Interviewer: The site on this NolW-like domain-containing protein is largely helical, mixing small hydrophobic side chains and exposed backbone with glutamates and an arginine. How does an antibody Fv cover the greasy parts while satisfying the polar ones?

The target is: MKRLFLPVLLLLPLSSQAAETVTITAEQWARPRTAEAVLAFPGLGPLLEEFERAPDSRIVIRHGGDDEAVLWVEELRSWLVALGVPAARIRLQADLATAEHVLLDARARGSEP

The starting Fv is: VH: QVQLLQSGAELVRPGSSVKISCKASGYDFLWYFMHWVKQRPGQGLEWIGQILPKYDYIHYNGNFRDKATLTADKSSSTAYMHLSSLTSEDSAVYFCARFDPPLFAKTYWGQGTLVTVSA VL: DIQMTQSPASLSVSVGETVTITCRASENINNYLIWYQQKQGKSPQLLVYAASNLADGVPSRFSGSGSGTQYSLKINSLQSEDFGSYYCQHSYDLPLTFGAGTKLEIK

Backbone model:
Amino acid sequence: MKRLFLPVLLLLPLSSQAAETVTITAEQWARPRTAEAVLAFPGLGPLLEEFERAPDSRIVIRHGGDDEAVLWVEELRSWLVALGVPAARIRLQADLATAEHVLLDARARGSEP
Amino acid sequence: QVQLLQSGAELVRPGSSVKISCKASGYDFLWYFMHWVKQRPGQGLEWIGQILPKYDYIHYNGNFRDKATLTADKSSSTAYMHLSSLTSEDSAVYFCARFDPPLFAKTYWGQGTLVTVSA
Amino acid sequence: DIQMTQSPASLSVSVGETVTITCRASENINNYLIWYQQKQGKSPQLLVYAASNLADGVPSRFSGSGSGTQYSLKINSLQSEDFGSYYCQHSYDLPLTFGAGTKLEIK
């Protein structure tokens, strides 16, 4: 892969648009996890860039409520902290009906569902 | 087998600087965080900071931002820590370590480097 | 920054005794808690991660417990090779911080 990311949206206004929701599937997560693998998840790079541009935002991770999903998302959280996301700016929401994927987005405080 | 081999002990004067090396083997050096930890006698352990060598992506403990500089040489799989403006407070054993982010279920430590700052 | 308060600072105990070491975090660290053993002159060695999971090769006489802000390491039936220093560390947020340590001496 030549690049980790570089979403070129024609003339995207930086402050007026949110990155798309990132989906990480259980299959993608089952691979050995290094910084390379984590940074290669589609959409995660652009999401983190938007997060960095919006100091009032949080990373919101939506996940399933069962024990397997909780363990998975806590490991993902550990990677985000290692990549520099402060713990206070991460929110976990156990509101998905499935353990087959998790959803991430960057949201301004008070705009989370 | 993961190994972290650190440079030897240093005896230095106040106001000088020192550069400690940590040579990694047995894994892909570029894609794992390397951490540095200070241990003073009787004062326990302090985290200095971390570096991801692939991108020179660094986070410092704020207490060390003006003291320590972390670098990495990708071609030799060696991490470095430079300590500046040394005082007696900098006399300690310094460790490099690999802490793996998924809950730190695996940790690997160098053998430590003693730095003694003496007039 | 999250402060880790570890107690006691030292213990003198006999082989066969049971010891408990505690670690208190200044805020909820949600089981992101690690225990290390350090022998004199050596580097720290992982004992417990995620508050209660034993690292590979650690004897079952060691156990970790706790949640929220309060955590414990218990050593049942202490062996002579267990003397040394013990440290807790959190991995909940950056900066990473450690407890001040507990020196375990064999009587």

Designer: It needs both close packing and well-placed hydrogen bonds. All structures and binding changes here are computational predictions, not observations. Numbering runs sequentially along each chain, without an antibody scheme.

Initially, the heavy-chain loops cover target A35, W79, A82 and L83, while the light-chain loops meet target E74, R77 and A87. Each variant is compared with the baseline, the best design so far.

Interviewer: What does light-chain L94->F do in CDR-L3?

Designer: It is predicted to be neutral. The leucine only grazes target V81, whereas phenylalanine rests against A82. Light-chain Y92 meanwhile loses its packing on target A87, so the changes may cancel. The baseline stays.

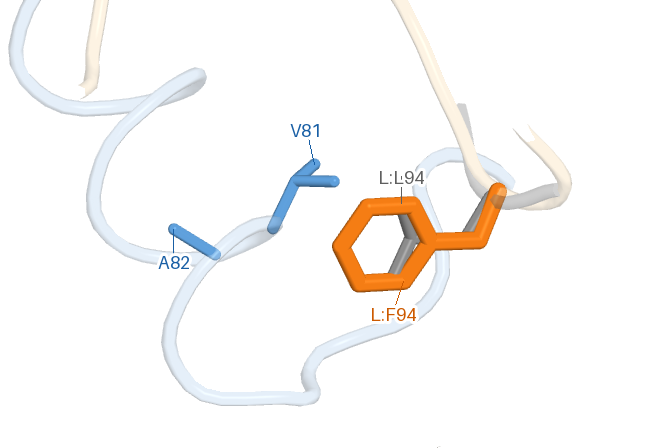
Light-chain L94->F near target V81 and A82, with the old side chain gray, the new one orange and target residues blue. In every panel, a dashed line is a polar contact in that particular model; the text counts only contacts that most of the models share.

Interviewer: And light-chain Y32->I/Y92->I, in CDR-L1 and CDR-L3?

Designer: That pair is predicted to be strongly deleterious. Y32 hydrogen-bonds to target E74's side chain and backbone, Y92 bonds to target R77 through its own backbone, and both rings lie against R77. The shorter, nonpolar isoleucines hardly reach the target, though their separate costs are unknown.

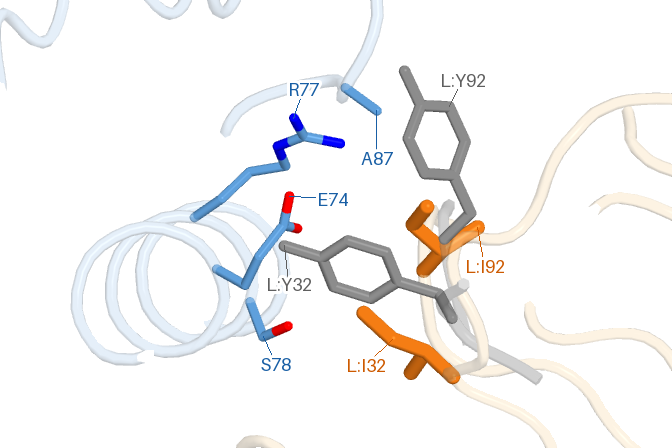
Light-chain Y32->I/Y92->I with target E74, R77, S78 and A87.

Interviewer: What about heavy-chain Y57->R/light-chain D93->E?

Designer: The combination is predicted to be strongly deleterious. In CDR-H2, arginine keeps the tyrosine's hydrogen bond to the target L83 backbone and adds a salt bridge to E52. In CDR-L3, glutamate loses the aspartate's packing and hydrogen bond at target A87. The pose also shifts, and this variant alone cannot assign blame.

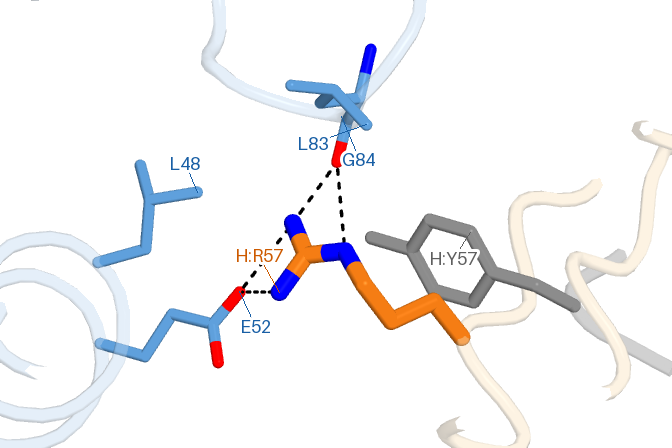
Heavy-chain Y57->R with target L48, E52, L83 and G84.

Interviewer: How does heavy-chain Y55->I/light-chain D93->V fare?

Designer: It too is predicted to be strongly deleterious. In the baseline, Y55 in CDR-H2 leans on target L4, and D93 bonds to the target A87 backbone, which a valine side chain cannot do. The variant has no reliable binding arrangement, so its contacts cannot be read.

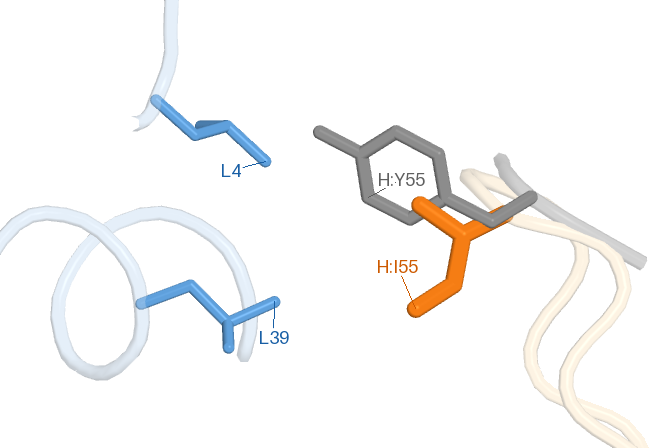
Heavy-chain Y55->I, overlaid on the earlier design's pose, with target L4 and L39.

Interviewer: Next is heavy-chain L52->R/light-chain Y32->Q.

Designer: Together they are predicted to be deleterious. In CDR-H2, position 52 trades packing on target A35 for a hydrogen bond to the L83 backbone. Glutamine bonds to target S78, giving up E74 and R77. The pose moves, and heavy-chain F33 and Q50 lose their contacts with target A82. The new bonds apparently do not repay these losses.

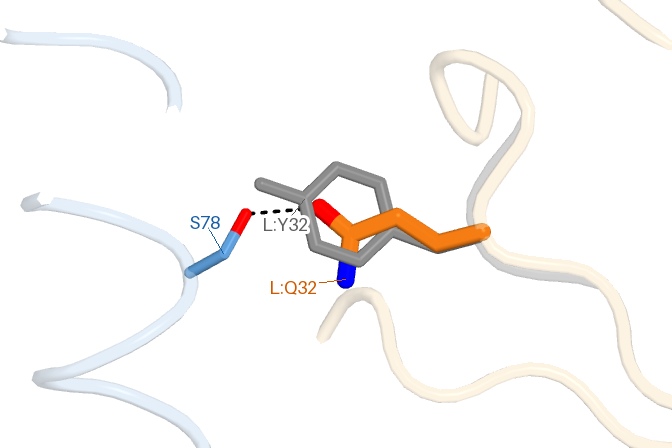
Light-chain Y32->Q near target S78, with the old binder overlaid on the new pose.

Interviewer: What of light-chain Y92->H alone?

Designer: Histidine is predicted to be deleterious. It keeps the backbone hydrogen bond to target R77 and adds another bond, but stops packing against that arginine. This suggests that the broad tyrosine ring is worth more here than an extra polar contact.

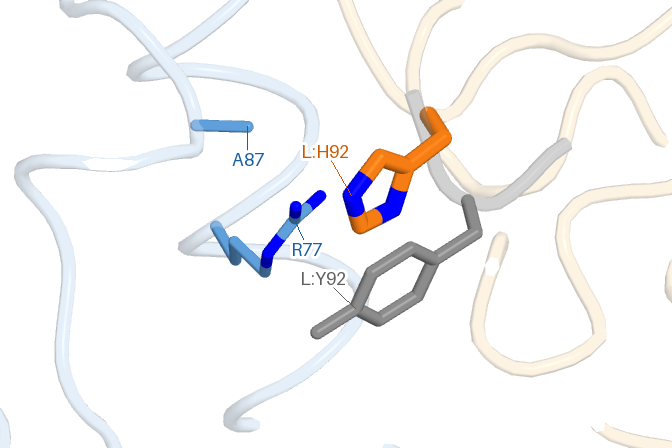
Light-chain Y92->H with target R77 and A87.

Interviewer: And heavy-chain L52->E/light-chain Y92->D?

Designer: These substitutions are predicted to be strongly deleterious. Carboxylates replace side chains that pack on target A35, R77 and A87. Aspartate might seem a natural partner for R77, but no dependable pose emerges to support that. Lost packing and added negative charge near an acidic surface are both possible causes.

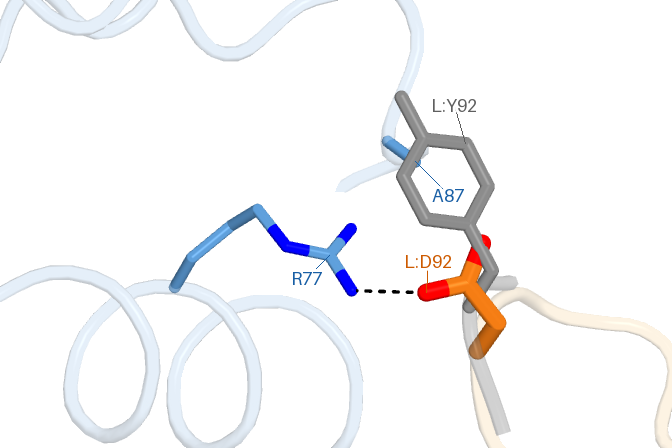
Light-chain Y92->D with target R77 and A87.

Interviewer: What happens with heavy-chain F33->L in CDR-H1?

Designer: The change is predicted to be neutral. Leucine covers target A82 as phenylalanine does, so this small methyl group seems content with either hydrophobic partner. The starting design remains the baseline.

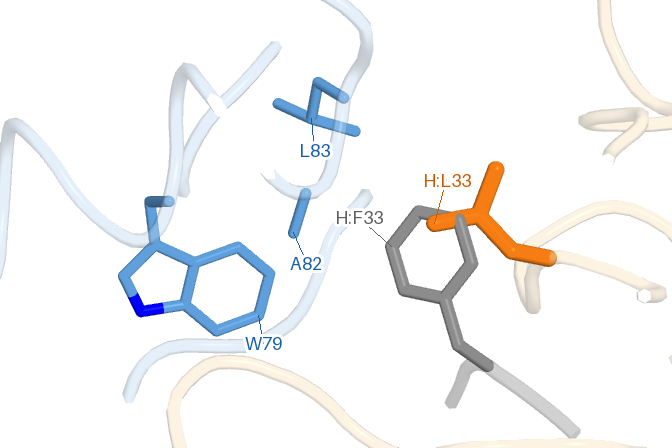
Heavy-chain F33->L with target W79, A82 and L83.

Interviewer: What about heavy-chain Y57->R by itself?

Designer: Alone, it is predicted to be beneficial, and it becomes the baseline. Arginine gives up the tyrosine's packing on target L83 but keeps the backbone hydrogen bond and reaches E52, a salt bridge that plausibly explains the gain. The pose shifts, bringing heavy-chain F33 against target L83. This also implicates light-chain D93->E in the earlier pair: glutamate may be too long for the bond to target A87.

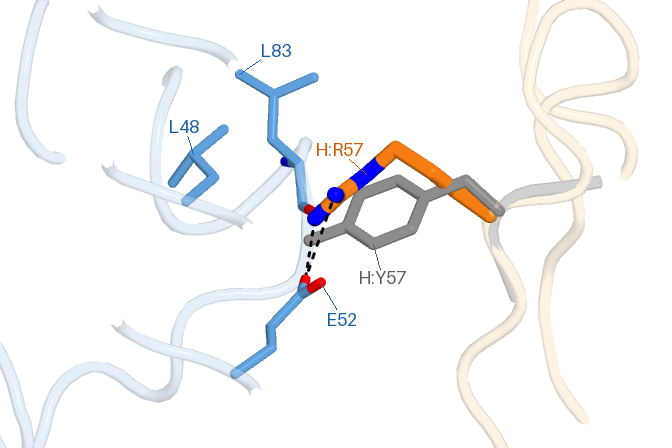
Heavy-chain Y57->R with target L48, E52 and L83, the old binder overlaid on the new pose.

Interviewer: On that baseline, how does heavy-chain Y55->V/L103->A do?

Designer: The pair is predicted to be beneficial, and both substitutions carry forward. Y55, by now resting on target L39, becomes a valine that only brushes it. Position 103 in CDR-H3 makes no lasting target contact either way. Heavy-chain L52 regains packing on target A35 and R57 packs on L83, although P102 loses its packing on W79. Smaller side chains may let the loops settle, but neither substitution can be credited separately.

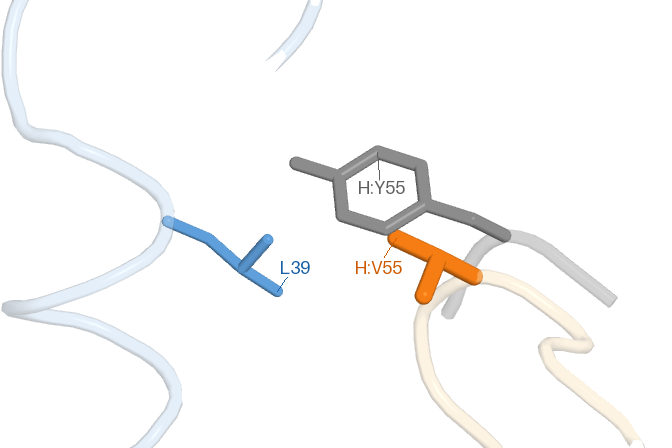
Heavy-chain Y55->V near target L39.

Interviewer: Then heavy-chain R57->Y/T107->A?

Designer: This variant is predicted to be strongly deleterious. Tyrosine bonds to the target L83 and G84 backbone but forfeits the E52 salt bridge. Position 107 in CDR-H3 has no stable target contact, so any effect there is probably indirect. The pose shifts, weakening CDR-H3's hold on target S78 and A82 and placing heavy-chain D28 near the like-charged target E36.

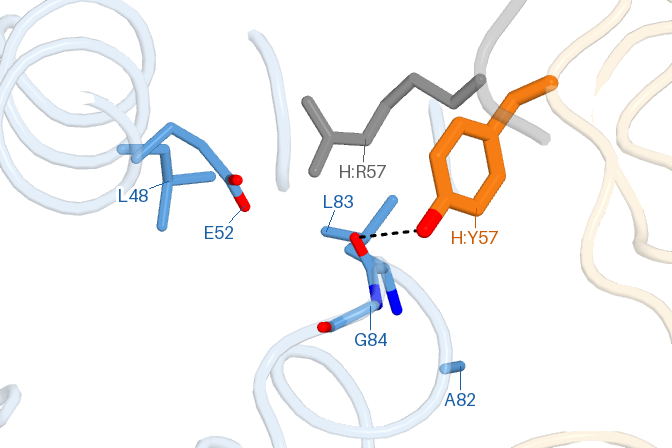
Heavy-chain R57->Y with target L48, E52, A82, L83 and G84.

Interviewer: What does light-chain Y32->E do?

Designer: It is predicted to be neutral, leaving the baseline unchanged. Glutamate abandons the tyrosine's bonds to target E74 but forms a salt bridge with R77 and a hydrogen bond with S78. One polar network seems to stand in for another.

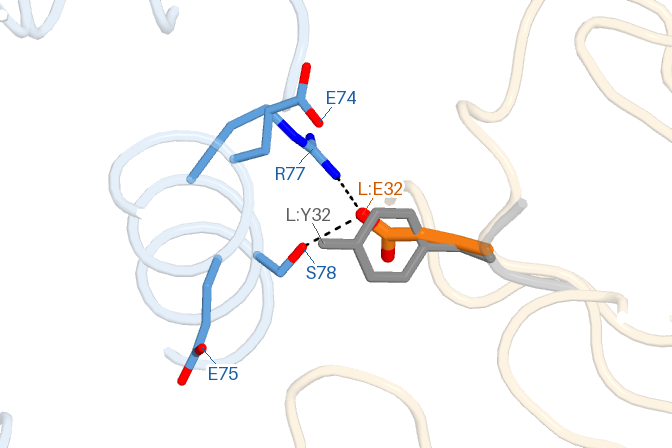
Light-chain Y32->E with target E74, E75, R77 and S78.

Interviewer: And heavy-chain R57->Y/P101->M?

Designer: Taken together, they are predicted to be neutral and are not kept. The salt bridge to target E52 disappears again. In CDR-H3, methionine packs on target S78 and W79, where proline covers W79 and A82, and light-chain Y32 gains contacts with target R77. These may compensate for the lost bridge, but methionine is not tested alone.

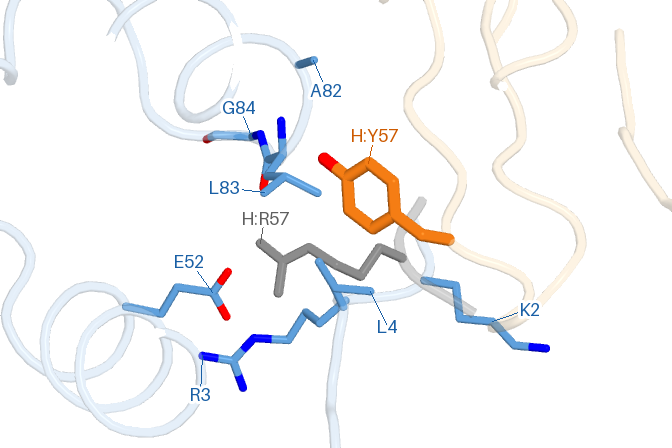
Heavy-chain R57->Y with target E52, A82, L83 and G84.

Interviewer: What about light-chain Y32->W?

Designer: Tryptophan is predicted to be neutral, so tyrosine stays. Both pack on target E74 and S78 and hydrogen-bond to E74. Tryptophan adds a bond to S78, while heavy-chain P102 loses its own, which may even things out.

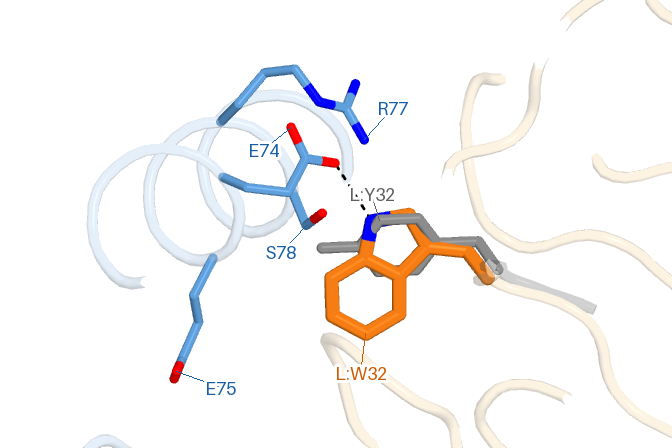
Light-chain Y32->W with target E74, E75, R77 and S78.

Interviewer: And heavy-chain R57->L/light-chain Y92->V?

Designer: That pairing is predicted to be deleterious. Leucine still packs on target L83 but makes neither the salt bridge nor the hydrogen bond. Valine loses the hold on target R77, and light-chain Y32 drops a bond to target E74. Either substitution could contribute.

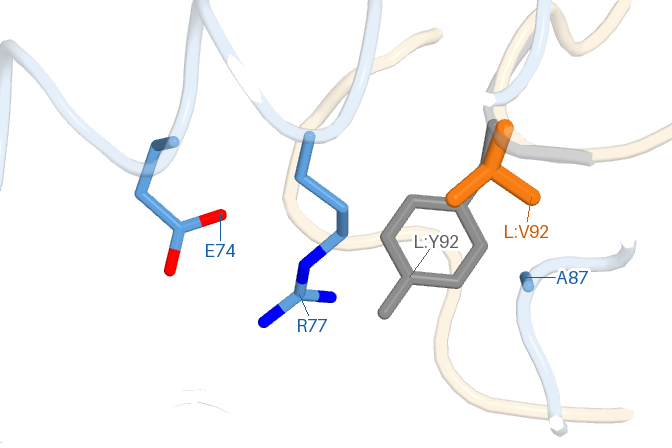
Light-chain Y92->V with target E74, R77 and A87.

Interviewer: Which design comes out best?

Designer: The one carrying heavy-chain Y55->V/Y57->R/L103->A. It is predicted to bind far better than the start, with a confidently modelled interface.

Its sequence is: VH: QVQLLQSGAELVRPGSSVKISCKASGYDFLWYFMHWVKQRPGQGLEWIGQILPKVDRIHYNGNFRDKATLTADKSSSTAYMHLSSLTSEDSAVYFCARFDPPAFAKTYWGQGTLVTVSA VL: DIQMTQSPASLSVSVGETVTITCRASENINNYLIWYQQKQGKSPQLLVYAASNLADGVPSRFSGSGSGTQYSLKINSLQSEDFGSYYCQHSYDLPLTFGAGTKLEIK

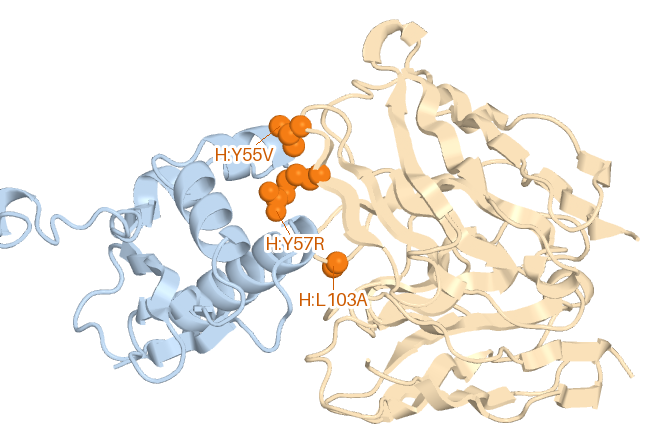
The whole final complex, with the target pale blue, the binder pale orange and side chains that differ from the start as orange spheres.

Interviewer: So what does this target want from a binder?

Designer: The predictions favor arginine at heavy-chain 57, reaching target E52 and the L83 backbone, with smaller residues at heavy-chain 55 and 103 as a pair. They retain hydrophobic cover from heavy-chain W31 and L52 on target A35, phenylalanine or leucine at heavy-chain 33 on A82, and the CDR-H3 prolines along the helix from E75 to A82.

They also favor tyrosine at light-chain 92 against target R77 and aspartate at light-chain 93 for the A87 backbone. Light-chain 32 accepts tyrosine, tryptophan or glutamate, each engaging target E74 or R77.

The predictions argue against replacing light-chain Y92 with smaller residues or lengthening light-chain D93. Charges at heavy-chain 52 also look risky, though they appear only in pairs. An added hydrogen bond or salt bridge is not enough if the contacts around it give way.